# A minibinder against the metal-dependent hydrolase YfiT

The only tryptophan in our target, the metal-dependent hydrolase YfiT from Planctomycetota, sat in a loop beside a lysine, at a site where helices and loops presented a mix of aromatic and charged side chains.

Target sequence: MSADQLIERYLAGPALLRQAVAGMTREQLLARPVAGKWSTLELVAHIADFEPVYLDRMKRTIAQHEPTMFSGDPDLFASKLAYHERDLEEELNLIAACRTHMGRILKTLPADAFHRCGIHTENGPMTLEKILTNIANHIPHHLPFVQEKRQALGV

Starting minibinder, 92 residues: GLTRAEKIFDKLYGIVDLIVTDGFFSSMELDSIIRKAGKHLANLPNKKIRKYVRQGMKEHAKKNPDYKKLRKILRKLYKPMKKEYKRLQKAR

Predicted complex (target, then binder):
Amino acid sequence: MSADQLIERYLAGPALLRQAVAGMTREQLLARPVAGKWSTLELVAHIADFEPVYLDRMKRTIAQHEPTMFSGDPDLFASKLAYHERDLEEELNLIAACRTHMGRILKTLPADAFHRCGIHTENGPMTLEKILTNIANHIPHHLPFVQEKRQALGV
Amino acid sequence: GLTRAEKIFDKLYGIVDLIVTDGFFSSMELDSIIRKAGKHLANLPNKKIRKYVRQGMKEHAKKNPDYKKLRKILRKLYKPMKKEYKRLQKAR
Repeated sequence: MSADQLIERYLAGPALLRQAVAGMTREQLLARPVAGKWSTLELVAHIADFEPVYLDRMKRTIAQHEPTMFSGDPDLFASKLAYHERDLEEELNLIAACRTHMGRILKTLPADAFHRCGIHTENGPMTLEKILTNIANHIPHHLPFVQEKRQALGV
Repeated sequence: GLTRAEKIFDKLYGIVDLIVTDGFFSSMELDSIIRKAGKHLANLPNKKIRKYVRQGMKEHAKKNPDYKKLRKILRKLYKPMKKEYKRLQKAR
């Protein structure tokens, strides 16, 4: 997949997520209709929380030689960062703004910039291309889980 | 066209690749992935891949699964899955 195709996929993600959660009430967003899994609101908050993490990773990989990238712990974030208090519209706006902002930067890059590496503390070197691929796939990966929750709620 | 088994494997590989290279999935999403891989165990392409999926299923079946151990199992699973994925892509 070319850098342009990856950027396009990355930028398309926020609209897909907004469409997937459209029309859900606060009660439906907070409900946990699938045993052992996050609510829809928790899932959206998880996506939102990792947008700044990926902004930092990508920006440092562009600007710095082999920057350190720390692992995230999504269960710890969900338990400690007030996921039940989040506002859906605020989370969706944060996601969209992060990606619009970063997409503008990514579009300026020469092709060889995507071979630059950051160093993940657990996984070792990762290219900018791989970092972008991962975040571009993050929303599409979660969309089936949103649909699973909607189906369980009958909405 | 891809066989059903190849479609299943490609989808599972994509998910495992994302988890292993980044780790941004909750423990609940890891549970779901191990369960799906276990459901399709017979359709997975080789013995080493099936061995690691069985190890993941065993850990997942515990009352209190160790998610650090599950992530390690997925890292061990990733190498043979990546090799098989590359082999299939060349054949296509």

All structures and binding effects described here were computed, not measured. Each candidate was made from the incumbent, the best design so far, and compared with it. Edits were carried forward only when a candidate became the incumbent.

## The binder's loop and the start of helix 2

The first candidate had arginine in place of Phe25, in the loop between the binder's first two helices. The starting design could not be placed reliably on the target, so the phenylalanine had no assignable contacts. The variant was expected to bind less tightly than the start. It too lacked a dependable pose, leaving no contacts to explain the loss.

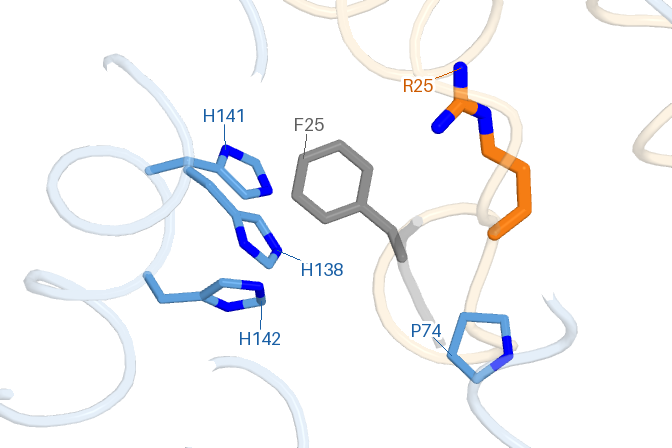
Arginine (orange) in place of binder Phe25 (gray), with target Pro74, His138, His141 and His142 in blue. In every panel, a dashed line is a polar contact in that particular model; a bond that most other predictions lack is treated as absent in the text.

Next came lysine in place of Ser27, in helix 2, where the serine's partners were equally uncertain. The model reported improved binding, and this candidate became the incumbent. The binder now had a defined position, with Lys27 lying against target Asp75 and joined to it by a backbone hydrogen bond. A positive side chain may have suited that acidic neighbor, although no salt bridge appeared.

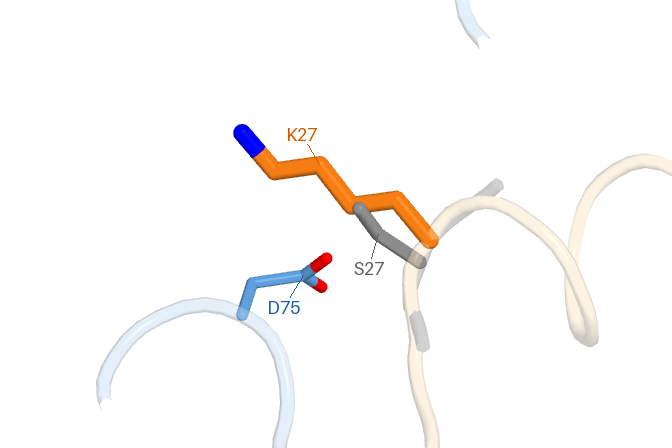
Lysine in place of binder Ser27, with target Asp75.

Valine in place of Phe24 changed a loop residue whose ring lay among target Phe50, Ser71, Gly72, Pro74 and Phe77. The prediction made this a likely setback. Valine reached only Phe50, and binder Asp22 lost its backbone hydrogen bond to target Arg57. New contacts from binder Phe25, Met28 and Glu29 apparently could not compensate for a side chain too short to span the pocket.

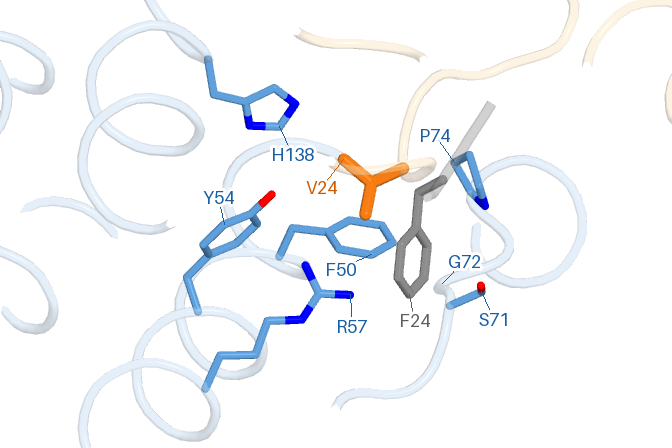
Valine in place of binder Phe24, with target residues including Phe50, Ser71, Gly72 and Pro74.

## Along helix 1

Glutamine in place of Asp17 altered the binder's salt-bridge partner for target Lys130. Taken on its own, the edit appeared in the model to disfavor binding strongly. The binder no longer had a reliable placement, probably because a neutral amide could not replace the charge pairing.

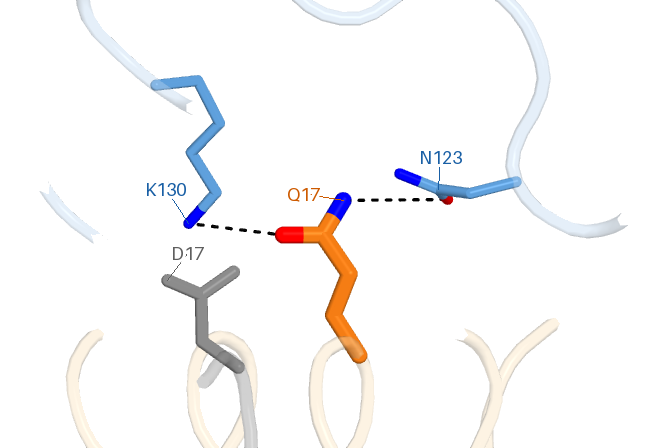
Glutamine in place of binder Asp17, with target Asn123 and Lys130.

One turn along, a candidate carried lysine in place of Thr21. The threonine had rested against target Lys130, hydrogen-bonded to Asn134 and made a backbone hydrogen bond to Asn123. With this edit introduced, what we saw was far looser predicted binding. No trustworthy pose remained. A long, positive side chain plausibly both repelled Lys130 and gave up the short polar link to Asn134.

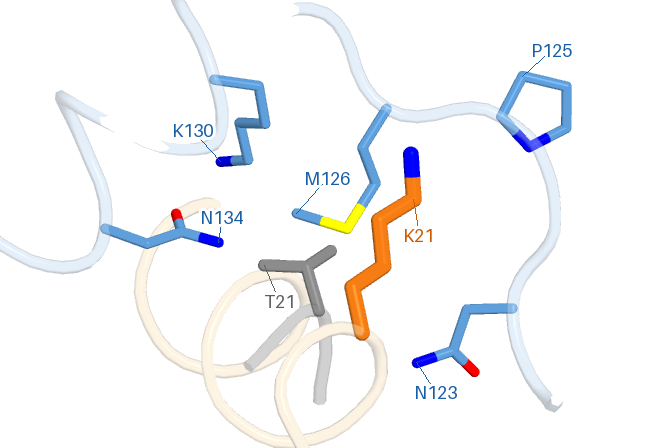
Lysine in place of binder Thr21, with target residues including Asn123, Lys130 and Asn134.

Tyrosine in place of Ile15 enlarged a binder residue that only grazed target His141. According to the prediction, the binder was hardly better or worse at holding the target, and isoleucine stayed. The ring did settle against His141, but that added contact seemed to count for little.

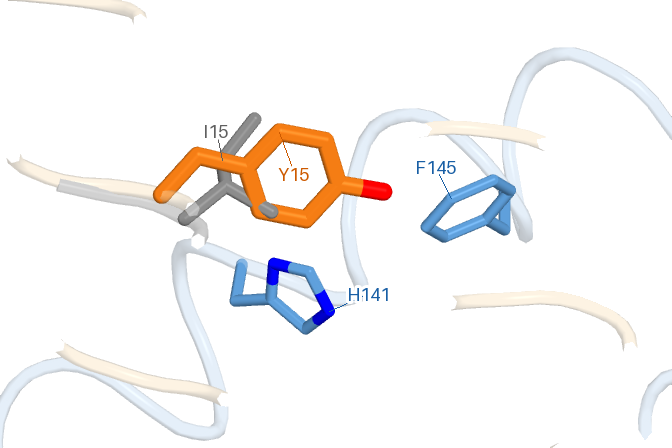
Tyrosine in place of binder Ile15, with target His141 and Phe145.

Valine in place of Leu18 shortened a side chain that lay across target Asn134, Asn137 and His141. This variant was expected to bind less tightly than the incumbent. Valine kept only His141, binder Phe24 and Ser26 came away from target Pro74, and the backbone bond from binder Asp22 to target Arg57 disappeared. Leucine's reach may therefore have helped seat the neighboring loop as well.

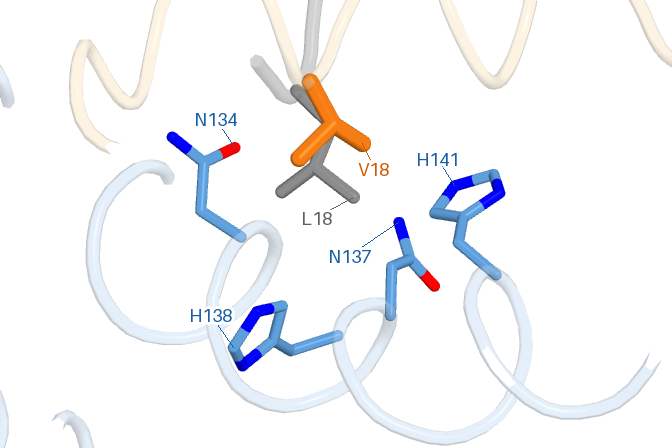
Valine in place of binder Leu18, with target Asn134, Asn137, His138 and His141.

Asparagine in place of Asp17 put an amide of nearly the same size where the carboxylate had paired with target Lys130. The model reported severely impaired binding. As with glutamine, the binder could not be positioned with confidence. Since amides of both lengths fared so poorly, the negative charge was probably what mattered.

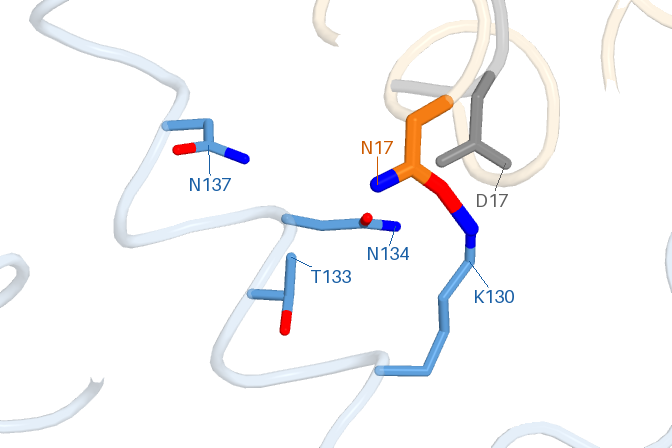
Asparagine in place of binder Asp17, with target Lys130, Thr133, Asn134 and Asn137.

## The pocket around target Phe50

Glutamate in place of Phe24 put an acid where the binder's ring had met target Phe50, Phe77 and the stretch from Ser71 to Pro74. By the calculation, this was likely a step backward. Glutamate still touched Phe50, Gly72 and Pro74, and it added a salt bridge to target Arg57 and a hydrogen bond to the Gly72 backbone. Those bonds presumably did not repay the loss of the ring and the cost of moving a charge out of water.

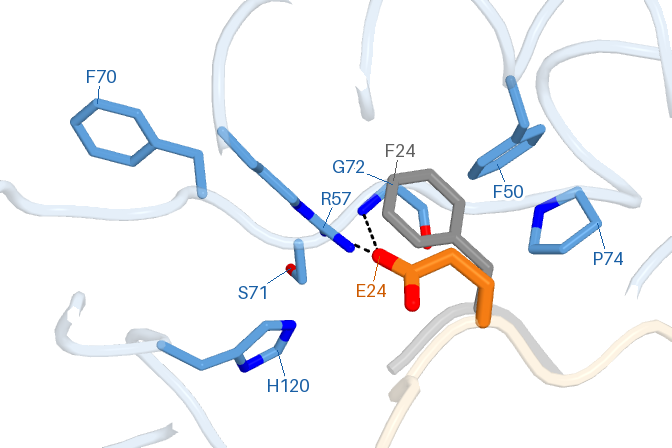
Glutamate in place of binder Phe24, with target residues including Phe50, Arg57, Gly72 and Pro74.

Methionine in place of Phe24 offered the same pocket a flexible, nonpolar chain. By itself, the edit appeared neutral for modelled binding, and phenylalanine was retained. Methionine kept target Phe50, Gly72 and Pro74 and traded Ser71 and Phe77 for Val53 and Tyr54, while binder Ser26 lost touch with Pro74. Alongside valine and glutamate, this suggested that the pocket needed hydrophobic bulk and reach more than aromaticity.

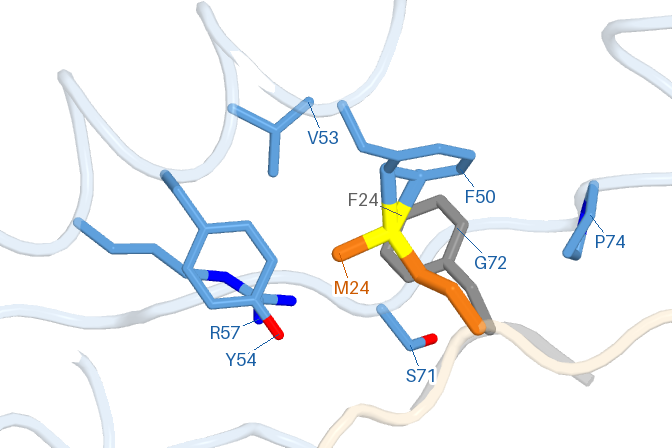
Methionine in place of binder Phe24, with target residues including Phe50, Val53, Tyr54 and Pro74.

## Helix 2 beside target Phe145

Aspartate in place of Ser32 changed a binder residue that leaned on target Phe145. Once it was introduced, we saw tighter predicted binding, and the candidate became the incumbent, carrying both Lys27 and Asp32. The aspartate preserved the Phe145 contact and formed a salt bridge with target Lys37, next to the tryptophan. Adding a charge pair without sacrificing packing was the likely benefit.

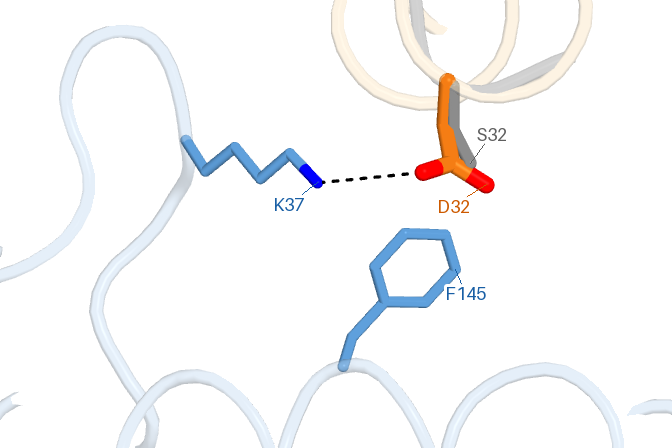
Aspartate in place of binder Ser32, with target Lys37 and Phe145.

## The end of helix 1 and the adjoining loop

Valine in place of Asp22 replaced a binder residue that touched and hydrogen-bonded to target Tyr54, besides making a backbone bond to Arg57. According to the prediction, the binder became worse at holding the target. Valine kept the backbone bond and lay against target Tyr54 and Asn134, but its side chain could not hydrogen-bond. Binder Thr21 and Arg75 also lost their bonds to target Asn123. These polar losses may have outweighed a new salt bridge between binder Arg71 and target Asp75.

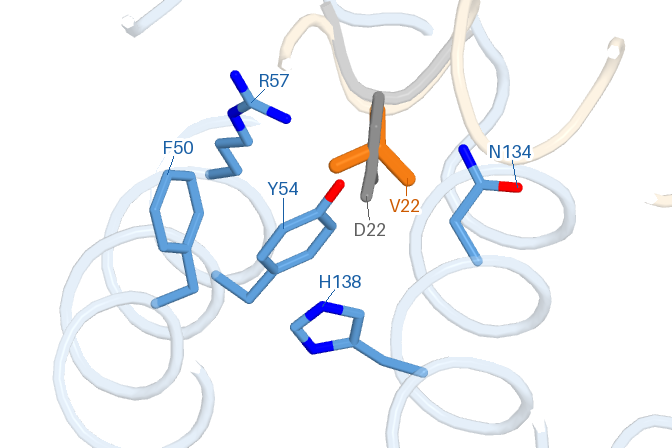
Valine in place of binder Asp22, with target residues including Tyr54, Arg57 and Asn134.

Another candidate combined isoleucine in place of Val20 with histidine in place of Arg35. The valine had made a backbone hydrogen bond to target Asn123, while the arginine, in helix 2, sat near the like charge of target Lys37. The pair was computed to be a likely wash and was not kept. Ile20 preserved the bond, His35 made no lasting contact, and binder Thr21 lost its backbone bond to Asn123. Relief of repulsion may have offset that loss, but the two edits' effects could not be separated.

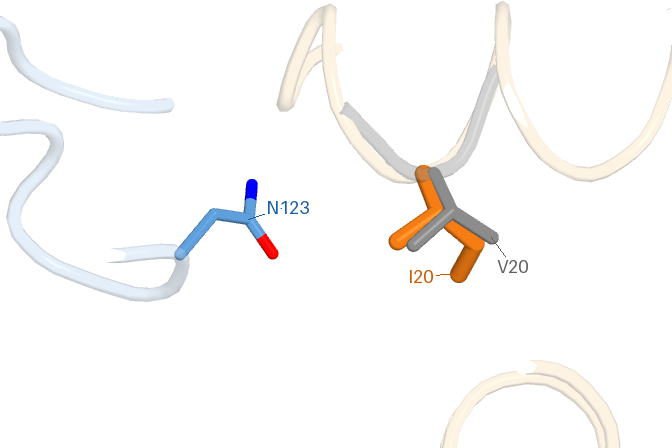
Isoleucine in place of binder Val20, with target Asn123.

Threonine in place of Asp22 came together with lysine in place of Arg71. The aspartate had engaged target Tyr54 and Arg57, and the arginine, in helix 4, had formed a salt bridge with target Glu122. Taken together, the edits appeared to favor binding in the model, and both passed into the new incumbent. Thr22 kept the backbone bond to Arg57 and nestled against target Phe50 and Asn134, whereas Lys71 had no stable partner. Threonine may have offered valine-like packing while remaining polar, but neither edit was tested alone, so neither could take the credit.

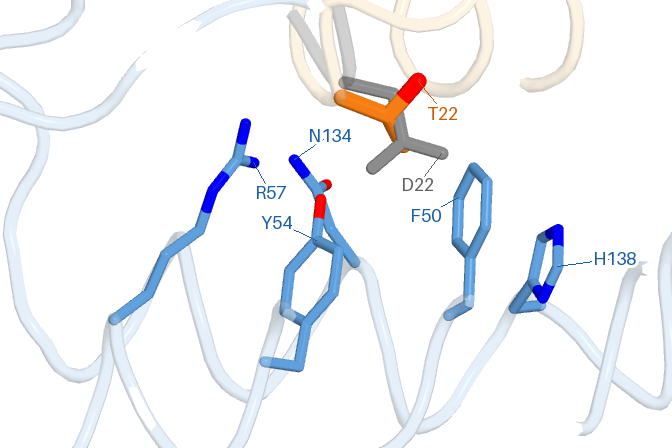
Threonine in place of binder Asp22, with target residues including Phe50, Arg57 and Asn134.

Asparagine in place of Val20 put a polar side chain on the binder residue whose backbone bonded to target Asn123. This variant was expected to bind far less tightly than the incumbent. That bond survived, but the one joining the backbones of binder Gly23 and target Gly72 was lost. Since isoleucine had been tolerated in a paired edit, a nonpolar side chain here may have supported the turn into the loop. The contacts only partly explained so large a drop.

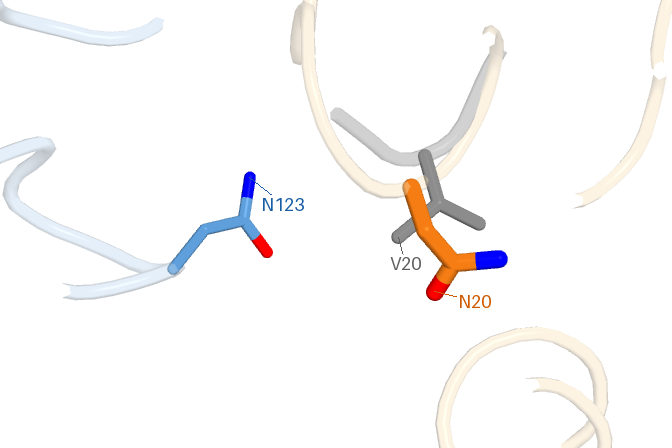
Asparagine in place of binder Val20, with target Asn123.

Alanine in place of Phe25 removed a binder ring that skimmed the target from Gly72 through Asp75. The model reported improved binding, and the candidate became the incumbent. Alanine only brushed target Pro74 and Asp75, while binder Arg75 gained a hydrogen bond to the backbone of target Glu122. A small residue may have let the binder settle more easily, which would also fit the poorer result with bulky arginine, though that was tested in the starting design.

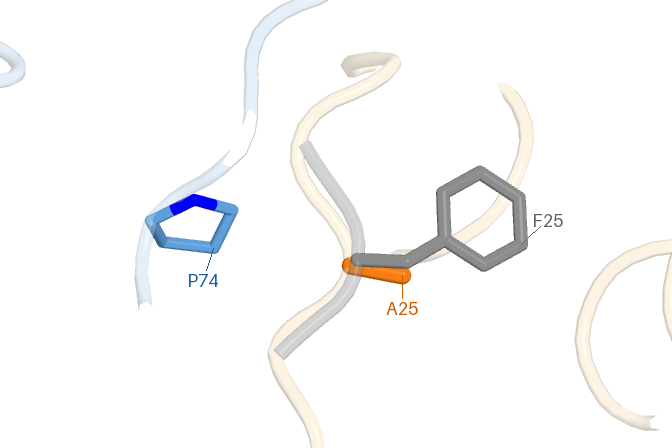
Alanine in place of binder Phe25, with target Pro74.

## The interface as a whole

The Ala25 candidate was the best overall and was predicted to bind far better than the start. It also carried Thr22, Lys27, Asp32 and Lys71.

Final sequence: GLTRAEKIFDKLYGIVDLIVTTGFASKMELDDIIRKAGKHLANLPNKKIRKYVRQGMKEHAKKNPDYKKLKKILRKLYKPMKKEYKRLQKAR

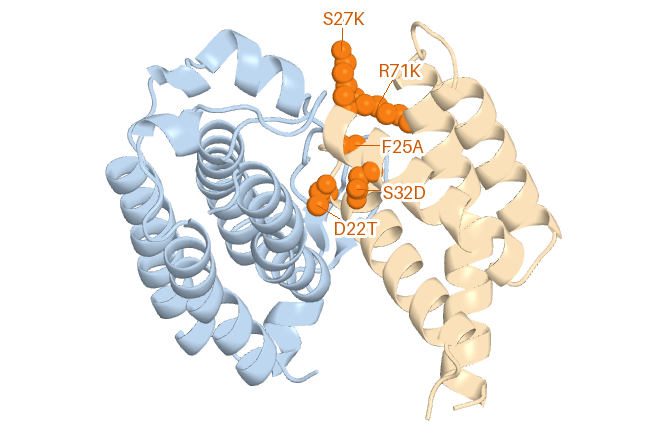
The final complex, with the target in pale blue, the binder in pale orange and side chains that differ from the start as orange spheres.

The predictions favored an interface carried by the end of helix 1, the loop and the start of helix 2. In helix 1, that meant a negative charge at binder position 17 for target Lys130, leucine's reach at 18 for Asn134 and His141, a nonpolar residue at 20, and a small hydrogen-bonding side chain at 21 for Asn134. Threonine at 22 was favored in company with Lys71. The loop did best with a large hydrophobic residue at 24, in the target's Phe50 pocket, and a small one at 25. Helix 2 benefited from lysine at 27 beside target Asp75 and aspartate at 32 opposite target Lys37.

Other modelled contacts came from binder positions that were never varied. Gly23 bonded to target Gly72, Ser26 and Met28 lay against target Trp38, Glu29 met target His141 and His142, and Arg75 engaged target Glu122 and Asn123.

On the binder, the predictions argued against neutral amides at 17, valine at 18, 22 or 24, asparagine at 20, lysine at 21 and arginine at 25. They also disfavored an acid in the hydrophobic pocket at 24, even one that found a salt bridge.